Mutations in a minibinder against Lactococcus arsenate reductase

Target, arsenate reductase from Lactococcus: MIKIYFRGGCHSSQRALAWFEKYNLEIQKRQVNRISRDDLLKLLQLSDEGLKDITKRPVKSSAKIKRALDYMETLSFNEALDYILAHPYILQTPIIIKDNNLLIGYSEDEIRRFLPREYRRHQLKTE

Starting binder: NEAAEELEREFRQLLAIWRRLQRRGRKNMRRFRRYLRNGNEGASEELRESFRSFRRYARFLQSGFQEIYERAERVQEEEEERQ

A model of the two together, with the target as the first chain:
Amino acid sequence: MIKIYFRGGCHSSQRALAWFEKYNLEIQKRQVNRISRDDLLKLLQLSDEGLKDITKRPVKSSAKIKRALDYMETLSFNEALDYILAHPYILQTPIIIKDNNLLIGYSEDEIRRFLPREYRRHQLKTE
Amino acid sequence: NEAAEELEREFRQLLAIWRRLQRRGRKNMRRFRRYLRNGNEGASEELRESFRSFRRYARFLQSGFQEIYERAERVQEEEEERQ
């Protein structure tokens, strides 16, 4: 089952959701503020750079988010997880998970790895 | 028993993250070997950044393991007090 964490005001999230609908793929969608601790740990299991991969980029972020990211970097492991769960707006969206595959953000090329094998071979039927 | 099961699950989650960090360590070793063969200023700065990032993440994970060990010790002490 493909799971996607999204934010309503996030353009990349909307593009990802539309892409999965276009290919009629079954997904479980949730708002990012409903992310579970277990899924947050799963993101770390699948990320090469840890918290840096799953949070917003500081240079493109508001002062509020920059301060939150700086504070998060001072915390221990469980403190950081608790902080993120309380401040989910610092997470980069969309977050797309299937088994051991993780995609954060929308990438037209990379999102194709979530297509079933038969769709990729047939160069996509719209149904 | 619920406390012990929760600690075991958390330990396995941290181990899974640790395995990802091991992959970064192997990547850093490959970068180090490339630097020794070719030697160049840009590669040196890239390598330094990679080791610093790795060390920071390892310390971050260590804090998680430390907390698990402290909680496990408390669970064991409470069980012994019950006889």
């Amino acid at each position: 089952m493909i799971k996607i964490y999204f934010r309503g005001g996030c353009h990349s999230s909307q593009r990802a959701l539309a892409w999965f609908e276009k290919y009629n793929l079954e997904i479980q969608k949730r708002q990012v503020n409903r992310i579970s601790r277990d899924d947050l740990l799963k993101l770390l299991q699948l990320s090469d750079e840890g918290l840096k991969d799953i949070t917003k980029r500081p240079v493109k972020s508001s002062a509020k988010i920059k301060r939150a990211l700086d504070y998060m970097e001072t915390l221990s492991f469980n403190e950081a997880l608790d902080y993120i769960l309380a401040h989910p707006y610092i997470l980069q969206t969309p977050i797309i998970i299937k088994d051991n595959n993780l995609l954060i953000g929308y990438s037209e090329d990379e999102i194709r790895r979530f297509l079933p094998r038969e769709y990729r071979r047939h160069q996509l039927k719209t149904e | 028993n619920e406390a012990a099961e929760e600690l075991e699950r958390e330990f396995r989650q941290l181990l899974a993250i640790w395995r990802r960090l091991q992959r970064r360590g192997r990547k850093n070793m490959r970068r180090f070997r490339r630097y020794l063969r070719n030697g160049n200023e840009g590669a040196s700065e890239e390598l330094r950044e990679s080791f610093r990032s790795f060390r920071r993440y390892a310390r971050f994970l260590q804090s998680g393991f430390q907390e698990i060990y402290e909680r496990a010790e408390r669970v064991q002490e409470e069980e012994e007090e019950r006889q």

All structures and binding outcomes here come from computation rather than experiment.

1. The first mutant changes binder Ala16 to Gly and Arg24 to Tyr, both in helix 1. Ala16 rests against target Gln45, while Arg24 hydrogen-bonds to the target's Asp48 backbone and forms a salt bridge with its Glu49. With these mutations, the modelled complex seems more loosely bound. Tyr24 touches both acidic residues without those bonds, and Gly16 hardly reaches Gln45. Lost contacts or glycine's poor helix propensity could be responsible.

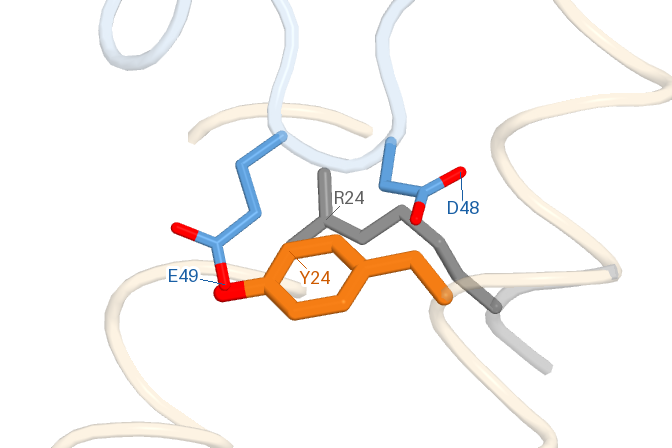
Arg24 to Tyr beside target Asp48 and Glu49, with the old side chain gray, the new one orange and target residues blue. The close-ups each come from a single predicted structure, whose polar contacts are dashed; the text counts only contacts that most of the models share.

2. Arg20 to Phe replaces a helix 1 residue that lies along target Gln45 to Asp48 and pairs with Asp48. In helix 2, Gly64 to Trp replaces one that grazes target Phe77. The binder is predicted to hold the target far less firmly. No reliable binding arrangement emerges, perhaps through lost charge pairing or crowding.

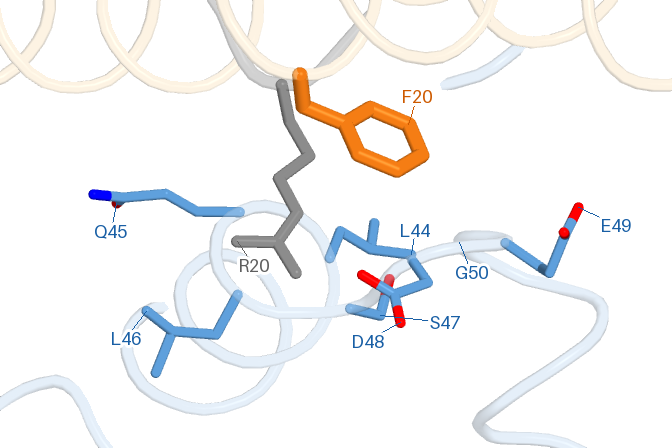
Arg20 to Phe beside target Leu44 through Gly50.

3. This mutant combines Ile17 to Trp, Gly64 to Phe and Glu67 to Gln. Ile17 contacts target Leu44, Gln45 and Phe77, Gly64 sits near Phe77, and Glu67 hydrogen-bonds to target Asn78. Relative to the parent, the best design so far, it is expected to bind far worse. Its placement is uncertain; two added aromatic groups may not fit around Phe77.

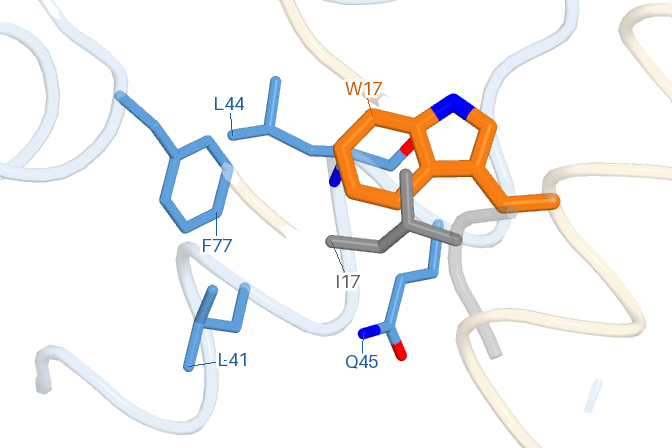
Ile17 to Trp among target Leu41, Leu44, Gln45 and Phe77.

4. The mutations are Gln13 to Glu, Arg20 to His and Tyr57 to Phe. Gln13 hydrogen-bonds to target Asp38, Arg20 pairs with target Asp48, and Tyr57 covers target Gly50. For this mutant, predicted affinity declines. Glu13 puts a negative charge near Asp38, and His20 hydrogen-bonds to Asp48 without a salt bridge. These changes probably outweigh Phe57's broader contact with target Asp48 to Gly50.

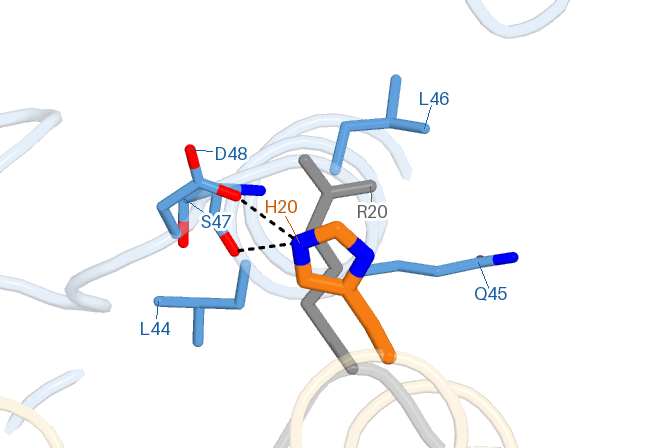
Arg20 to His beside target Leu44 through Asp48.

5. Arg9 to Val and Arg20 to Lys alter the salt-bridge partners of target Asp38 and Asp48, while Phe60 to Tyr alters a ring seated among target Leu51, Ser76, Phe77 and Ala80. The modelled complex seems much more loosely bound. It has no dependable geometry. Burying a hydroxyl or losing the arginines could each be costly.

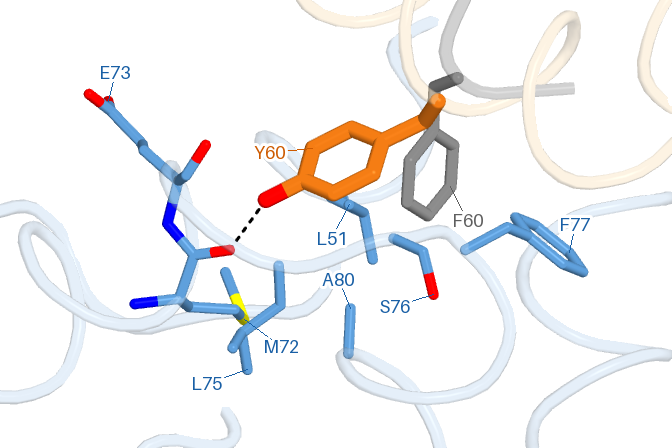
Phe60 to Tyr near target Leu51, Ser76, Phe77 and Ala80.

6. Arg9 to Lys, Gln13 to Tyr and Glu67 to Tyr replace the two partners of target Asp38 and the partner of target Asn78. The binder is predicted to hold the target less firmly. Lys9 keeps the salt bridge, but Tyr13 only leans on target Leu41 and Lys42, and Tyr67 on Asn78. The lost hydrogen bonds are a likely cause.

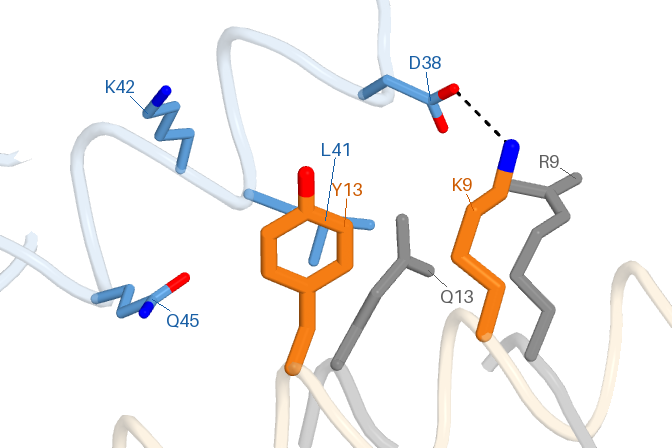
Gln13 to Tyr and Arg9 to Lys near target Asp38, Leu41, Lys42 and Gln45.

7. Ala16 to Leu and Arg24 to Glu change residues facing target Gln45 and the Asp48–Glu49 pair, respectively; Arg56 to Gln changes one with no stable contact. Relative to the parent, this mutant is expected to bind far worse. Leu16 still touches Gln45 and Gln56 skims target Lys52, but Glu24 lies close to Glu49, suggesting charge repulsion.

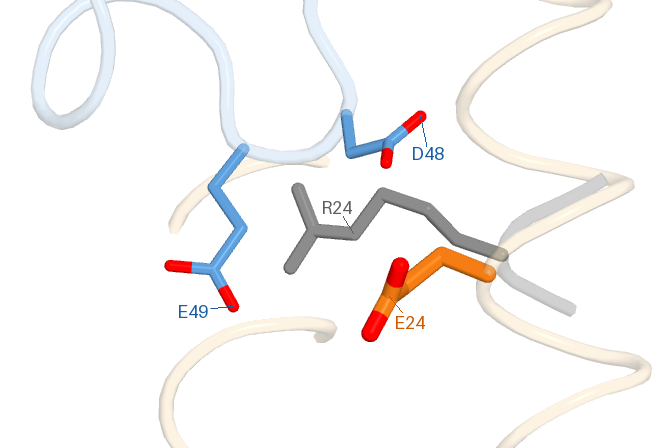
Arg24 to Glu beside target Asp48 and Glu49.

8. Ser50 to Leu and Ser63 to Thr both fall in helix 2. Ser50 is off the interface, whereas Ser63 touches target Ser76 and hydrogen-bonds to the target's Phe77 backbone. Predicted affinity improves, and this mutant becomes the parent. Unchanged contacts leave the gain unexplained, although leucine may stabilize the helix.

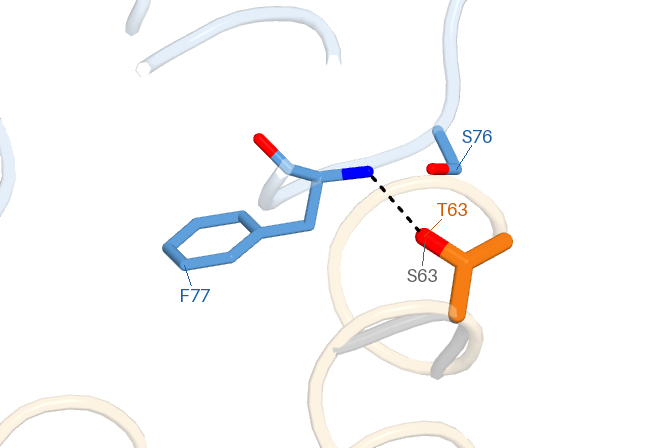
Ser63 to Thr beside target Ser76 and Phe77.

9. Arg9 to His alters the partner of target Asp38, while Leu14 to Met and Leu61 to Phe alter two residues lying against target Phe77. The modelled complex seems much more loosely bound. The binder cannot be placed reliably, possibly because the salt bridge is lost or Phe77 is crowded.

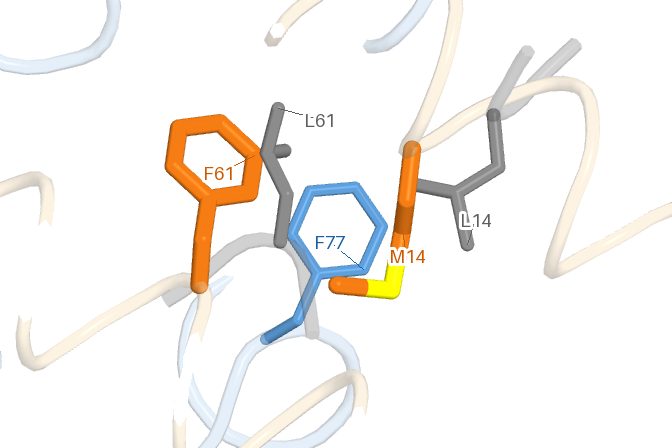
Leu14 to Met and Leu61 to Phe around target Phe77.

10. Ile17 to Glu comes with Glu67 to Lys. In the parent, Ile17 meets target Leu44, Gln45 and Phe77, and Glu67 hydrogen-bonds to target Ser76 and Asn78. The binder is predicted to hold the target far less firmly. No convincing complex results. Glu17 would probably bury a charge, and lysine's side chain cannot accept hydrogen bonds.

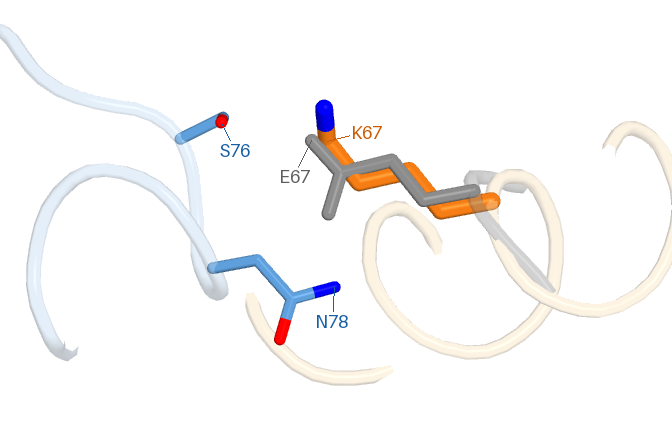
Glu67 to Lys, laid onto the parent's pose, near target Ser76 and Asn78.

11. Arg24 to Ile replaces the partner of target Asp48 and Glu49, and Phe60 to Val replaces the ring touching target Leu51, Ser76, Phe77 and Ala80. Relative to the parent, the mutant is expected to bind far worse. Ile24 touches only Asp48, Val60 reaches only Phe77, and binder Ile17 loses Phe77. Valine probably leaves the hydrophobic site underfilled.

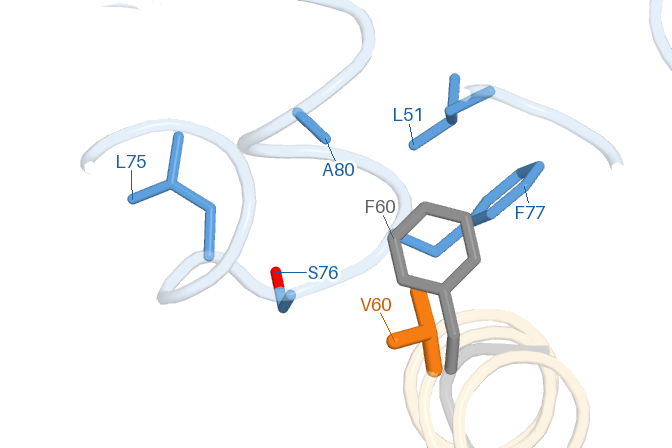
Phe60 to Val near target Leu51, Leu75, Ser76, Phe77 and Ala80.

12. The mutations are Leu14 to Phe, Leu21 to Ala and Arg24 to Tyr. Leu14 touches target Phe77, Leu21 has no lasting contact, and Arg24 bonds to target Asp48 and Glu49. Predicted affinity improves, making this mutant the parent. Phe14 meets Phe77, Tyr24 lies across both acidic residues, and binder Tyr57 gains contact with Glu49. Aromatic packing may help, but no mutation is isolated. Tyr24 also appears in mutant 1, which fares worse, so its own contribution is unclear.

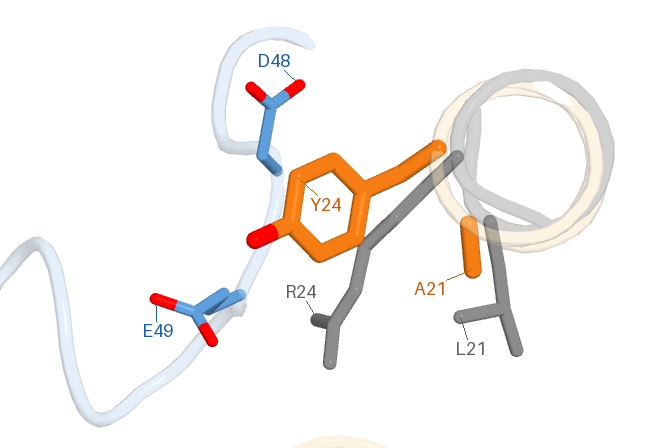
Arg24 to Tyr and Leu21 to Ala, with target Asp48 and Glu49.

13. Glu5 to Arg and Glu46 to Arg reverse one charge in each helix, both away from the target. The modelled complex seems more loosely bound. Neither arginine makes a stable target contact, so the contacts do not explain the decline.

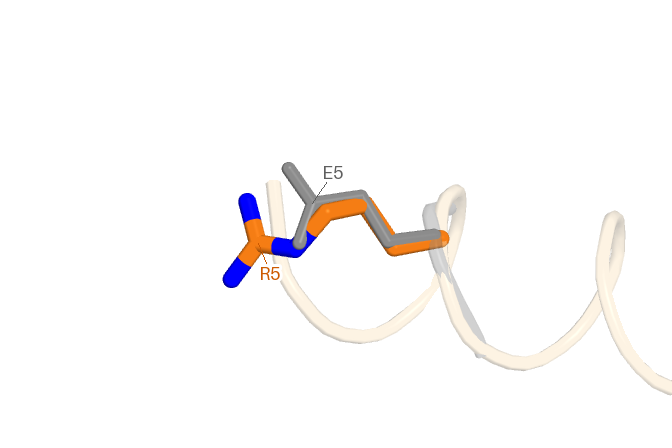
Glu5 to Arg, with no target residue close enough to draw.

14. Phe14 to Asn and Leu61 to Asp change two neighbours of target Phe77, and Glu67 to Leu changes the hydrogen-bond partner of target Ser76 and Asn78. The binder is predicted to hold the target far less firmly. Its position is unresolved. Polar groups likely suit the Phe77 ring poorly, and leucine cannot make glutamate's bonds.

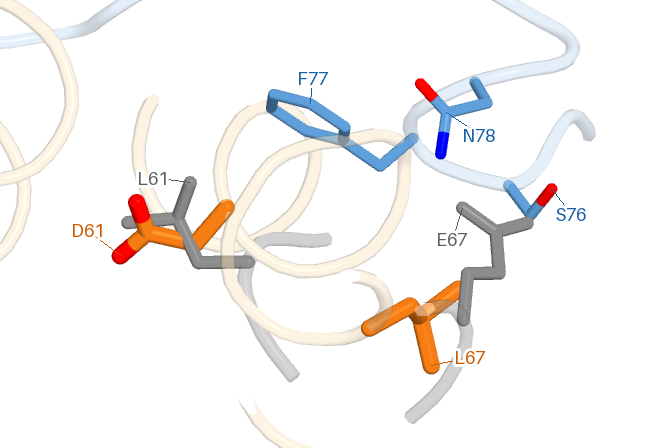
Glu67 to Leu and Leu61 to Asp, laid onto the parent's pose, near target Ser76, Phe77 and Asn78.

15. Arg20 to Glu and Tyr24 to Asp change residues facing the target's Asp48–Glu49 loop; Thr63 to Ile changes one contacting target Ser76 and Phe77. Relative to the parent, the mutant is expected to bind far worse. No trustworthy arrangement appears, plausibly because the acidic loop repels both new carboxylates.

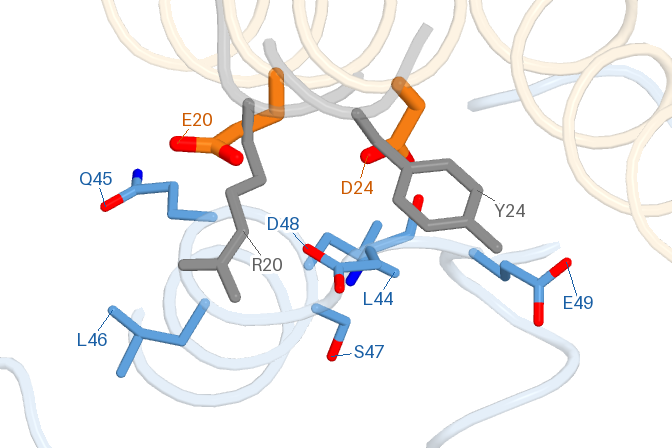
Arg20 to Glu and Tyr24 to Asp, laid onto the parent's pose, beside target Leu44 through Glu49.

16. This mutant carries Tyr24 to Asp, Leu61 to Glu and Glu67 to Leu. On the target, the old residues touch the acidic loop, Phe77, and Ser76 with Asn78, respectively. Predicted affinity declines sharply. New contacts cannot be assigned, but repulsion, a buried charge and lost hydrogen bonds could all contribute.

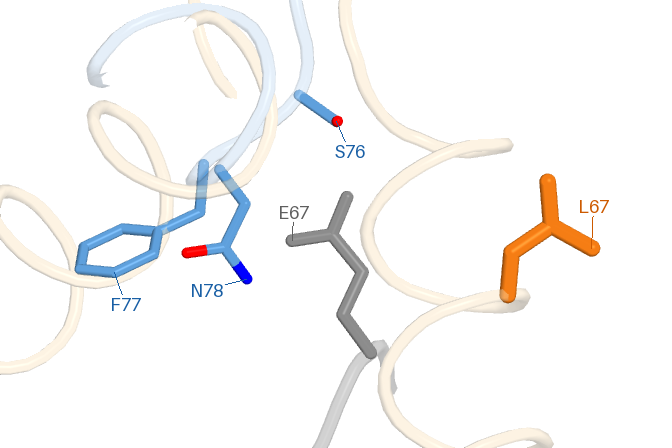
Glu67 to Leu, laid onto the parent's pose, near target Ser76, Phe77 and Asn78.

17. Glu46 to Arg and Gln66 to Glu change helix 2 residues that make no persistent target contact. The modelled complex seems more loosely bound. Both stay off the interface, and new bonds from binder Tyr24 to target Glu49 and binder Lys27 to target Asp48 do not explain the loss. Arg46, shared with mutant 13, is a possible cause but is never tested alone.

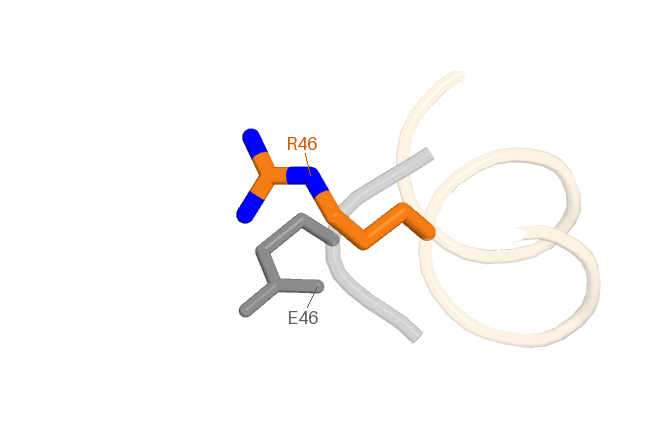
Glu46 to Arg, with no target residue nearby.

18. Met29 to Arg and Leu47 to Ile change one residue in each helix, neither at the interface. The binder is predicted to hold the target about as firmly, and the parent is retained. Neither new residue engages the target, which probably accounts for the similarity.

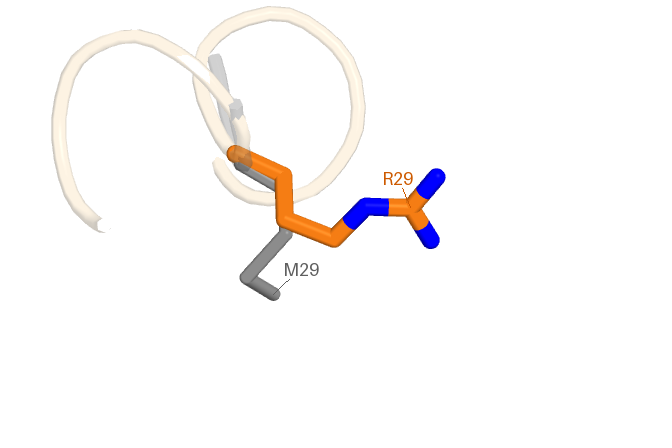
Met29 to Arg, with no target residue in range.

The best design overall is mutant 12, which is predicted to bind better than the start through a confidently modelled interface. It carries Leu14 to Phe, Leu21 to Ala, Arg24 to Tyr, Ser50 to Leu and Ser63 to Thr.

Final binder: NEAAEELEREFRQFLAIWRRAQRYGRKNMRRFRRYLRNGNEGASEELRELFRSFRRYARFLQTGFQEIYERAERVQEEEEERQ

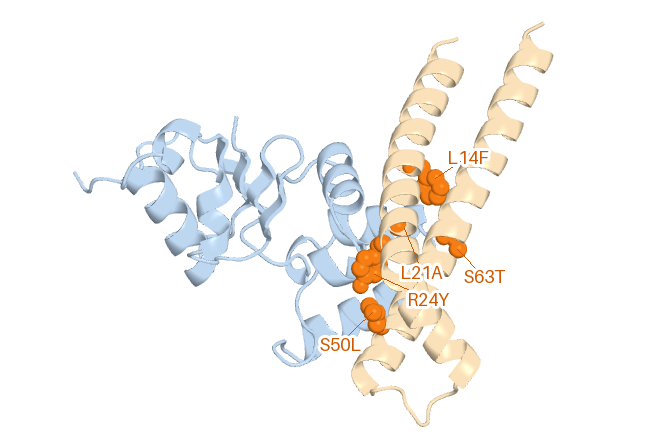
The final complex, with the target pale blue, the binder pale orange and side chains that differ from the start as orange spheres.

Because every mutant combines mutations, preferences at single positions remain inferences. The predictions favor a fitted hydrophobic cluster around target Phe77, made of binder Phe14 (or Leu), Ile17, Phe60 and Leu61, with little bulk at position 64. Against the target's Asp48–Gly50 loop, they favor binder Arg20, Tyr or Arg at 24, and an aromatic residue at 57. At the edges they favor polar partners: binder Arg9 and Gln13 for target Asp38, Thr63 (or Ser) for the target's Phe77 backbone, and Glu67 for target Ser76 and Asn78. They disfavor acidic residues facing target Asp38, Asp48 or Glu49, polar groups within the hydrophobic cluster, a small side chain at binder position 60, and large rings at 17 or 64.